# Fitting a helical minibinder to a monooxygenase

The binding site on this antibiotic biosynthesis monooxygenase from Actinomycetes poses a problem of mixed chemistry. Oily and aromatic side chains sit among polar groups, charged helical residues and a glycine-rich loop. A binder has to cover the nonpolar surface while offering partners to the polar atoms it takes out of water.

Target sequence: MASVVKINVLTVPAEMRDDLERRFAGRAGTVETADGFEWFELLRPVEGTDRYLVYTRWRSEEDFQRWSGQGHGQGQAEVWTFDVVQSAGPAAS

Starting minibinder, 87 residues: MKILDIADKILDYIRKQDIPDEDKDFLVRVVESFKRELKKNGIEELDDETRKDLYEVYNLLFFFMLSNVGPKAANKFADFFERLMNQ

Computed backbone of the complex, before any changes:
Amino acid sequence: MASVVKINVLTVPAEMRDDLERRFAGRAGTVETADGFEWFELLRPVEGTDRYLVYTRWRSEEDFQRWSGQGHGQGQAEVWTFDVVQSAGPAAS
Amino acid sequence: MKILDIADKILDYIRKQDIPDEDKDFLVRVVESFKRELKKNGIEELDDETRKDLYEVYNLLFFFMLSNVGPKAANKFADFFERLMNQ
Repeated sequence: MASVVKINVLTVPAEMRDDLERRFAGRAGTVETADGFEWFELLRPVEGTDRYLVYTRWRSEEDFQRWSGQGHGQGQAEVWTFDVVQSAGPAAS
Repeated sequence: MKILDIADKILDYIRKQDIPDEDKDFLVRVVESFKRELKKNGIEELDDETRKDLYEVYNLLFFFMLSNVGPKAANKFADFFERLMNQ
């Protein structure tokens, strides 16, 4: 019943970074309409890694699988999976 | 199979797809960038390290297709890649 986080780990050639970010900005509003979608962030590396992370949070693993499709190559993609065991937003001010 | 041959087969696959030219251009440029790095470094063999590099390229291509073209295209590409790597 805990939310699930999927992080797609992307190695992006330096010359392709601006194009990647522009295309993701242009696609806003697609994954957000999927049933069970909760949150999306594209994270540009600054320090500690040279890889982009695409963070998505889903109500359940089943919801993610329904959106992504269950293709045979799913296990070939570098996706890190987490259960959300604790979360907090900013305190109401 | 040599890693440049794999890259060329991926390029051939991408160029034959019925997808928007702007998406195709992005995908082609990713693979061409990879090929340039391989040639610059004299890399020909698929070994543990270069296989990891190839899979990082695959991962970017797959996710781009999933997010910008659609799951059908992404999964079709995933099937192609699996078959290519099992030859």

All structures and outcomes here are computed predictions, with no affinity measurements behind them. Each mutant is built on, and compared with, the best design so far, called the working design. Substitutions are always in the binder, and target residues are marked as such.

## Helices 3 and 4 against the target's sheet and helices

Q: What does F63T do in binder helix 3?

A: It is expected to help, and it enters the working design. Phenylalanine touches target N8, L10, F24 and V54. Threonine gives up F24, keeps the others and hydrogen bonds to N8, suggesting that a small polar group suits this partly polar stretch of sheet. Binder V30 and S33 ease away from target M16 and P13.

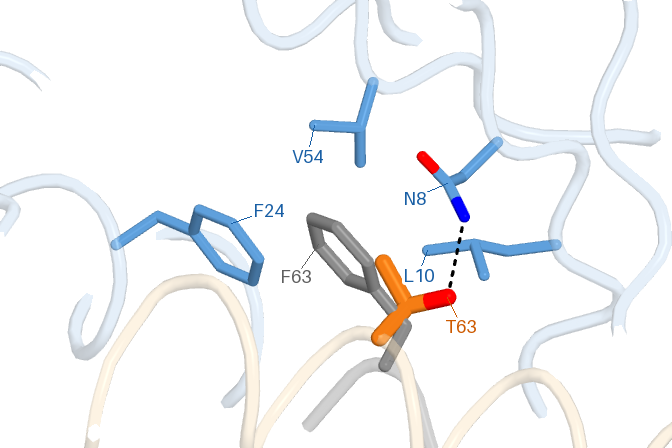
F63T beside target N8, L10, F24 and V54, with the old side chain gray, the new one orange and target residues blue. Each close-up shows one of several predicted models, with close polar atoms joined by dashes; the text goes by what most predictions agree on, which may be fewer bonds.

Q: How does D79N fare in helix 4?

A: The predicted effect is neutral. Acid and amide alike only graze target H72, so the charge probably matters little.

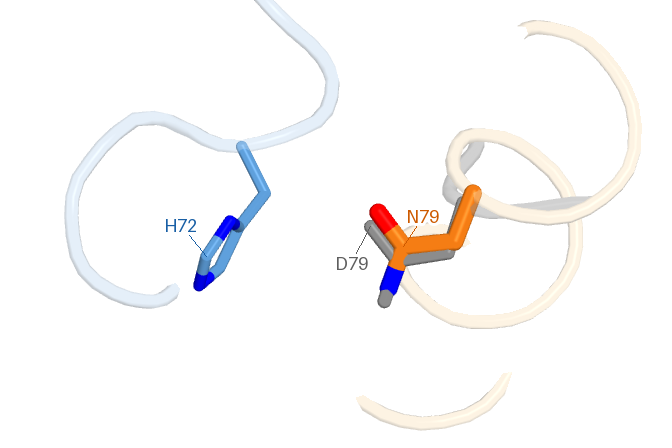
D79N near target H72.

Q: What comes of L66M in helix 3?

A: Predicted binding stays about level. Leucine rests against target W67, and the more flexible methionine also reaches S68. Binder N75 and D79 gain hydrogen bonds to target Q74 and the H72 backbone, without evident benefit. The working design keeps leucine.

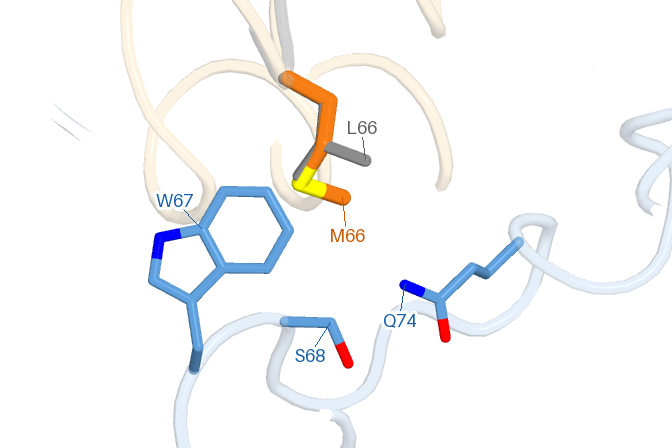
L66M with target W67, S68 and Q74.

Q: What about F64W/S67N, both in helix 3?

A: By the model, this mutant is about as likely to bind, and it is set aside. The larger tryptophan adds target L20 to the existing R23 contact, while asparagine meets target F24 as serine does. Binder N68 shifts from target R27 to R23, which binder F26 releases, so gains and losses may cancel.

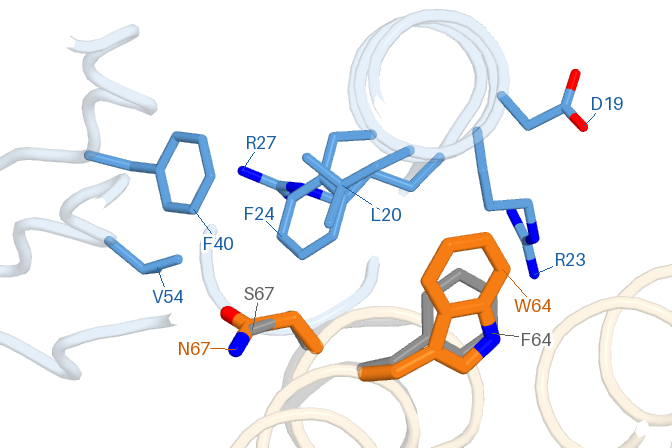
F64W/S67N among target residues including L20, R23, F24 and R27.

Q: What happens when T63S removes a methyl group?

A: Little change is predicted, and threonine stays. Serine loses touch with target L10 and V54 but retains the hydrogen bond to N8. This supports the idea that a small hydroxyl-bearing residue matters more here than nonpolar coverage.

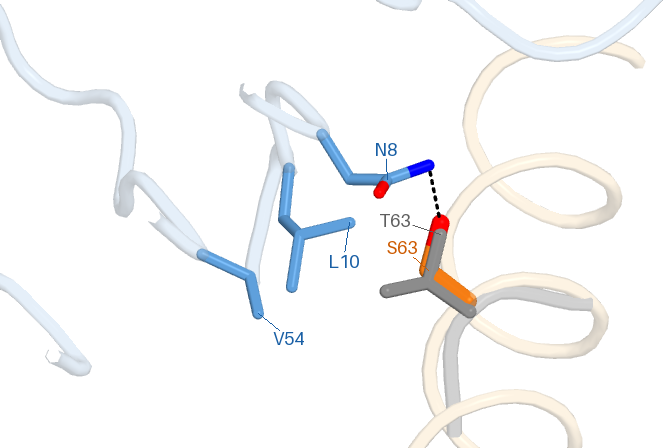
T63S against target N8, L10 and V54.

Q: How does E56T, earlier in helix 3, compare?

A: It is expected neither to help nor to hurt. Glutamate and threonine both lie against target T11, a contact that apparently needs no negative charge.

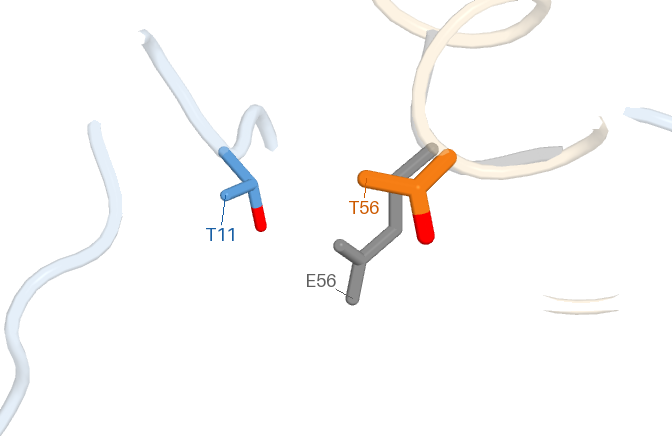
E56T next to target T11.

Q: What is the effect of L60M, one turn along?

A: The prediction hardly moves, so leucine remains. Its branched side chain touches target L10 and V12, whereas methionine meets V12, P13 and L20. Binder F64 also picks up target F24. One hydrophobic arrangement seems to stand in for another.

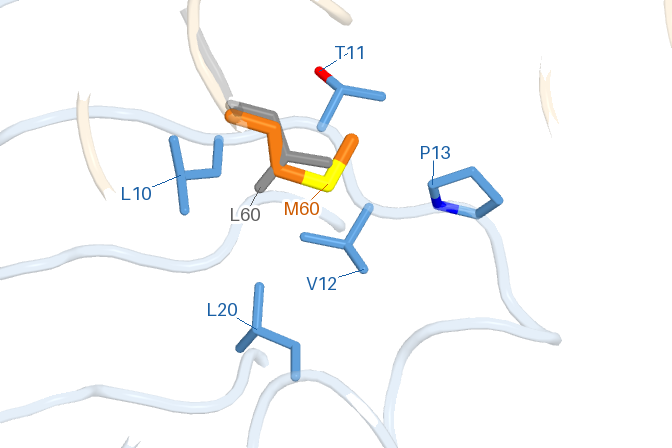
L60M with target L10, T11, V12, P13 and L20.

## Helix 2 and the target's helical face

Q: What follows from F26W/S33A in helix 2?

A: The pair is predicted to destabilize the complex and is dropped. Tryptophan covers target M16, D19, L20 and R23 just as phenylalanine does, while alanine cannot make serine's hydrogen bond to target E15. The missing bond or the bulkier ring could be responsible, but neither substitution is tested alone.

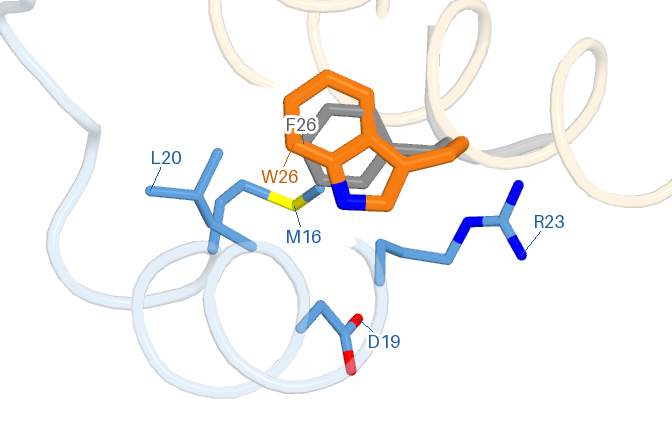
F26W against target M16, D19, L20 and R23.

## Along helix 3 and into helix 4

Q: How does L60F/S67R turn out in helix 3?

A: The predicted effect is negative, and neither substitution is kept. Phenylalanine trades leucine's contacts with target L10 and V12 for L20. Arginine retains serine's contact with target F24, reaches V31 and F40, hydrogen bonds to T30 and forms a salt bridge with E32. Elsewhere, the backbone of binder N68 bonds to target R27, and binder Y55 leaves target Q76.

Placing a charge among hydrophobic residues may cost more than the new bonds repay, or a rigid ring may fit poorly at binder position 60. This mutant cannot separate the two.

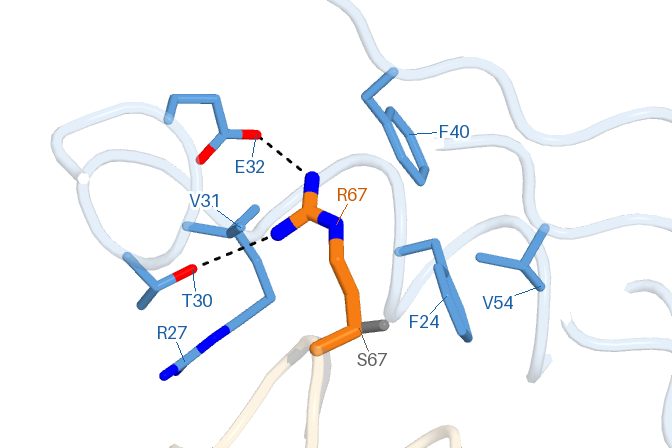
S67R amid target residues including F24, T30, V31, E32 and F40.

Q: And S67A on its own?

A: No real difference in binding is predicted. Alanine still touches target F24, and its backbone hydrogen bonds to T30. The serine hydroxyl looks dispensable, though the working design is left as it is.

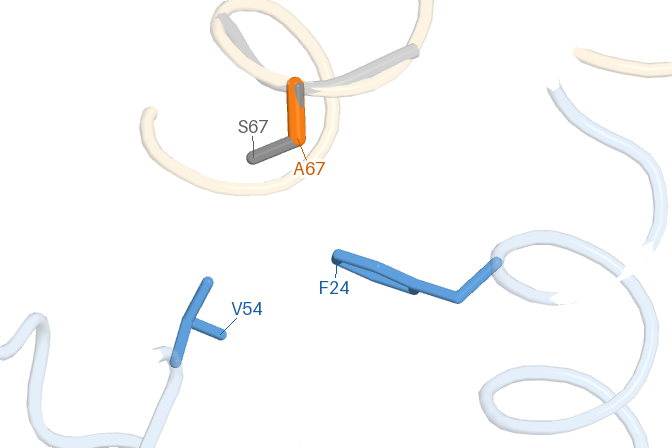
S67A near target F24 and V54.

Q: What does the charge reversal E56K do?

A: The model finds binding about equally likely. Lysine leans on target T11 as glutamate does. With acidic, neutral and basic residues all comparable, this binder position appears indifferent to charge.

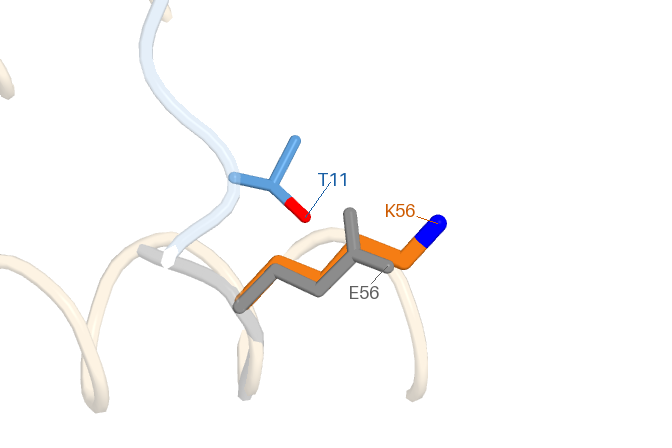
E56K beside target T11.

Q: How does P71S play out in helix 4?

A: Its predicted effect is negligible, and proline stays. Proline sits against target W67 and S68, while serine keeps S68 and hydrogen bonds to the W67 backbone. Gains elsewhere, including a bond from the binder A78 backbone to target Q76, may be offset as binder Y55 and F62 lose target Q76 and A77.

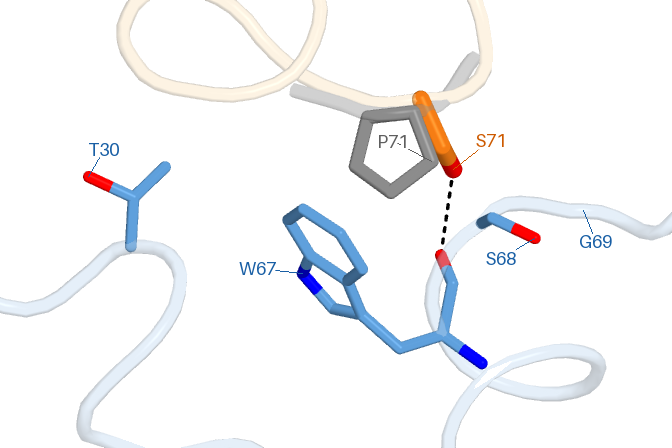
P71S with target T30, W67, S68 and G69.

Q: What about V30A/L66F, spanning helices 2 and 3?

A: Modelled stability is much the same, so the pair is not adopted. Alanine settles against target M16, which valine only brushes. Phenylalanine extends leucine's contact with target W67 to target F64, S68 and Q74. Binder L60 meanwhile loses target L10 and V12, perhaps cancelling any benefit of the aromatic contacts.

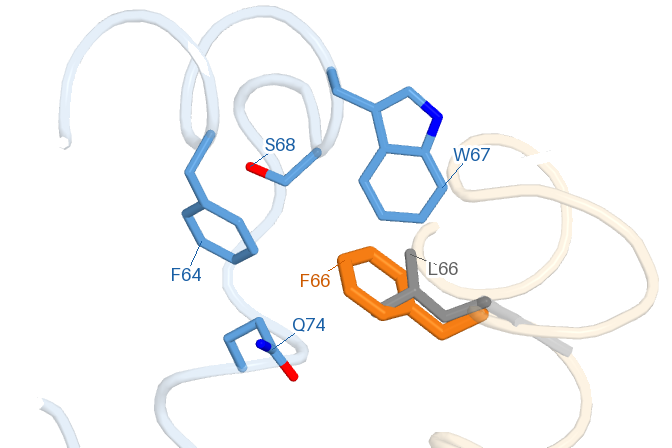
L66F among target F64, W67, S68 and Q74.

Q: What happens when F64G removes a side chain from helix 3?

A: The predicted effect is neutral, and phenylalanine is retained. Glycine loses the ring's contact with target R23 and finds no lasting replacement, while binder N68 parts from target R27. Neither contact seems essential.

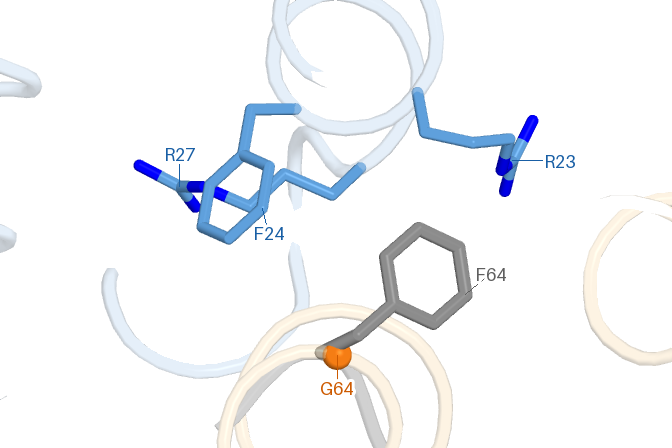
F64G near target R23, F24 and R27.

## The target's glycine-rich loop and hydrophobic patch

Q: What does N59S bring to helix 3?

A: This mutant is more likely to bind, by the model, and becomes the working design. Asparagine hydrogen bonds to the backbones of target V9 and E78 and lies against A77 and E78. Serine keeps just the E78 bond and the A77 contact. Binder S33 gains target P13, and binder F62 loses target A77. The contacts do not explain the result, although a shorter side chain might fit more easily between strand and loop.

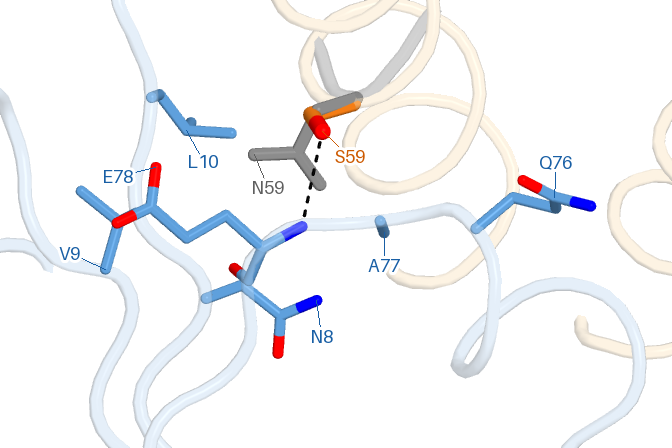
N59S with target N8, V9, L10, Q76, A77 and E78.

Q: How does S67Y/A78R, across helices 3 and 4, compare?

A: It is predicted to stabilize the complex, and both substitutions are carried forward. Where serine touches target F24, tyrosine lies against target V31, F40, V54, T56 and W67 and hydrogen bonds to T56. A ring tipped with a hydroxyl plausibly suits a hydrophobic patch containing a polar partner.

Binder A78 only skims target G73, but arginine bonds to that residue's backbone and runs along Q74 and G75. Glycine-rich loops leave backbone carbonyls accessible to such donors. Nearby, binder Y58 moves its hydrogen bond from the backbone of target G73 to that of Q74, binder N75 bonds to the target G69 backbone, and binder F62 leaves target G73. The credit belongs to the pair, since neither is added alone.

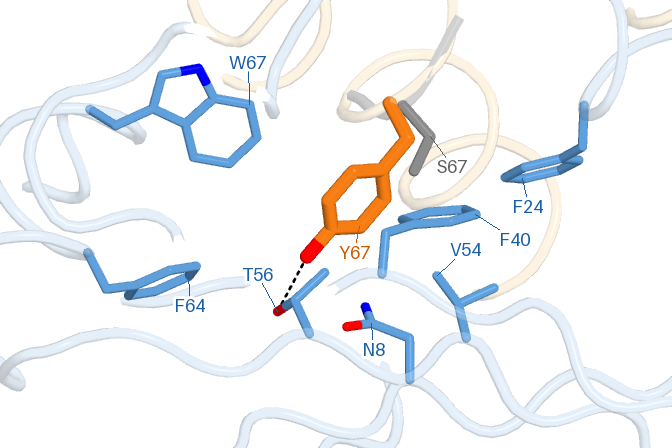
S67Y among target residues including F24, F40, V54, T56 and W67.

## Around target R23 and F24

Q: What is the result of D23T in helix 2?

A: Predicted binding holds steady, and aspartate stays. Threonine gives up the salt bridge to target R23 and has no persistent partner. Binder R29 ends up near that like-charged arginine, while binder F64 gains target F24. The bridge may be worth little because water competes for both charges.

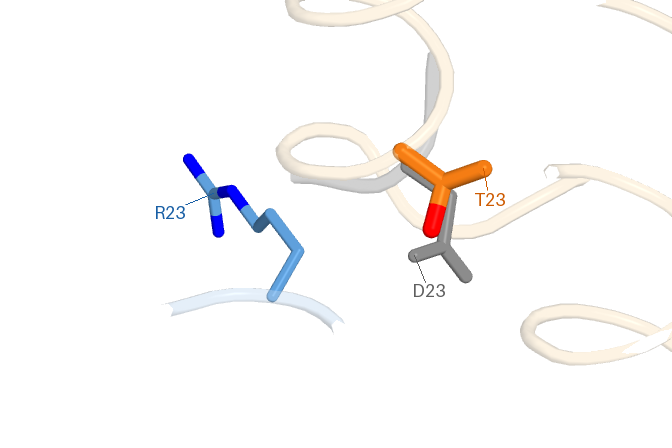
D23T beside target R23.

Q: How does Y67I fare in helix 3?

A: It is expected to make little difference, so tyrosine remains. Isoleucine keeps target F40 and V54 and adds F24, but loses V31, W67 and T56, hydrogen bond included. Binder N68 also meets target F24. The ring and hydroxyl therefore seem optional: either an aliphatic group serves as well, or binder R78 supplies much of the pair's predicted gain.

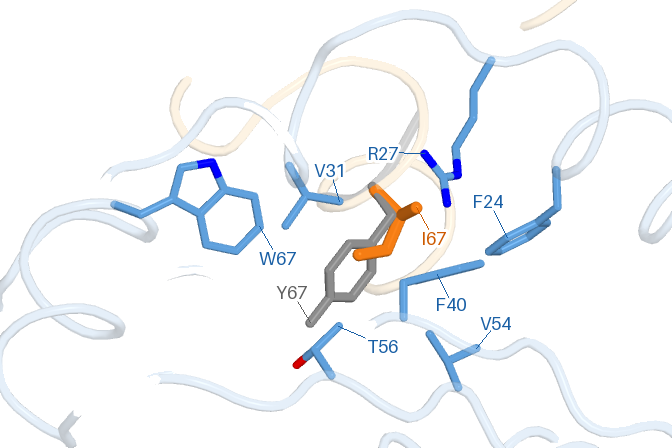
Y67I with target residues including F24, V31, F40, V54, T56 and W67.

Q: What does E22F do in helix 2?

A: By the model, binding is neither more nor less likely, and glutamate is kept. Its salt bridge to target R23 gives way to phenylalanine resting on that arginine, plus a hydrogen bond from the binder backbone. Binder D25 replaces binder D23 as a salt-bridge partner, and binder R29 brings a like charge close. Target R23 appears to accept several arrangements.

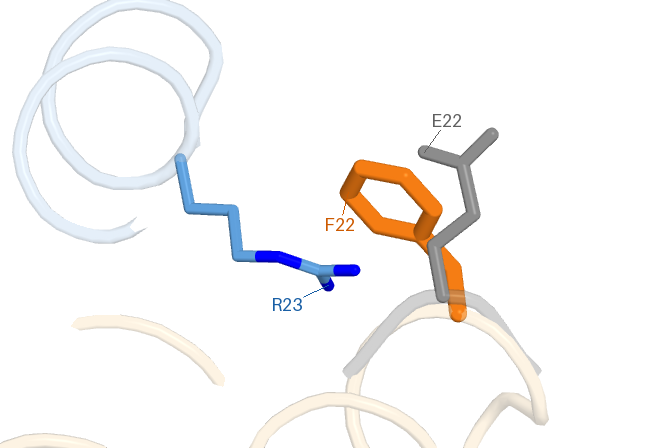
E22F next to target R23.

## The interface as a whole

The best design carries N59S/F63T/S67Y/A78R. By the model, it is far more likely to bind than the starting design, and its interface is predicted with confidence.

Final sequence: MKILDIADKILDYIRKQDIPDEDKDFLVRVVESFKRELKKNGIEELDDETRKDLYEVYSLLFTFMLYNVGPKAANKFRDFFERLMNQ

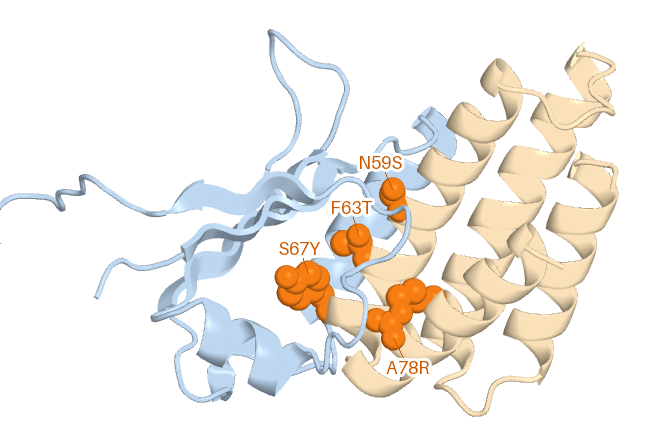
The final complex, with the target pale blue, the binder pale orange and the side chains that differ from the start as orange spheres.

The predictions favor small hydroxyl-bearing residues in binder helix 3: serine at 59, facing the target E78 backbone, and threonine or serine at 63, facing target N8. They also favor tyrosine or isoleucine at binder position 67, against target F40 and V54, together with arginine at binder position 78 along the glycine-rich loop. Leucine or methionine suits binder position 60. In helix 2, they support keeping binder F26 over target M16 and L20, along with binder S33 as a partner for target E15.

Binder positions 22, 23, 56, 64, 66, 71 and 79 tolerate the substitutions tried, and extra contacts there bring no predicted gain. The combinations to avoid, on these predictions, are F26W/S33A, which enlarges a ring while removing a hydrogen bond, and L60F/S67R, which introduces a rigid ring and sets a charge against the hydrophobic patch.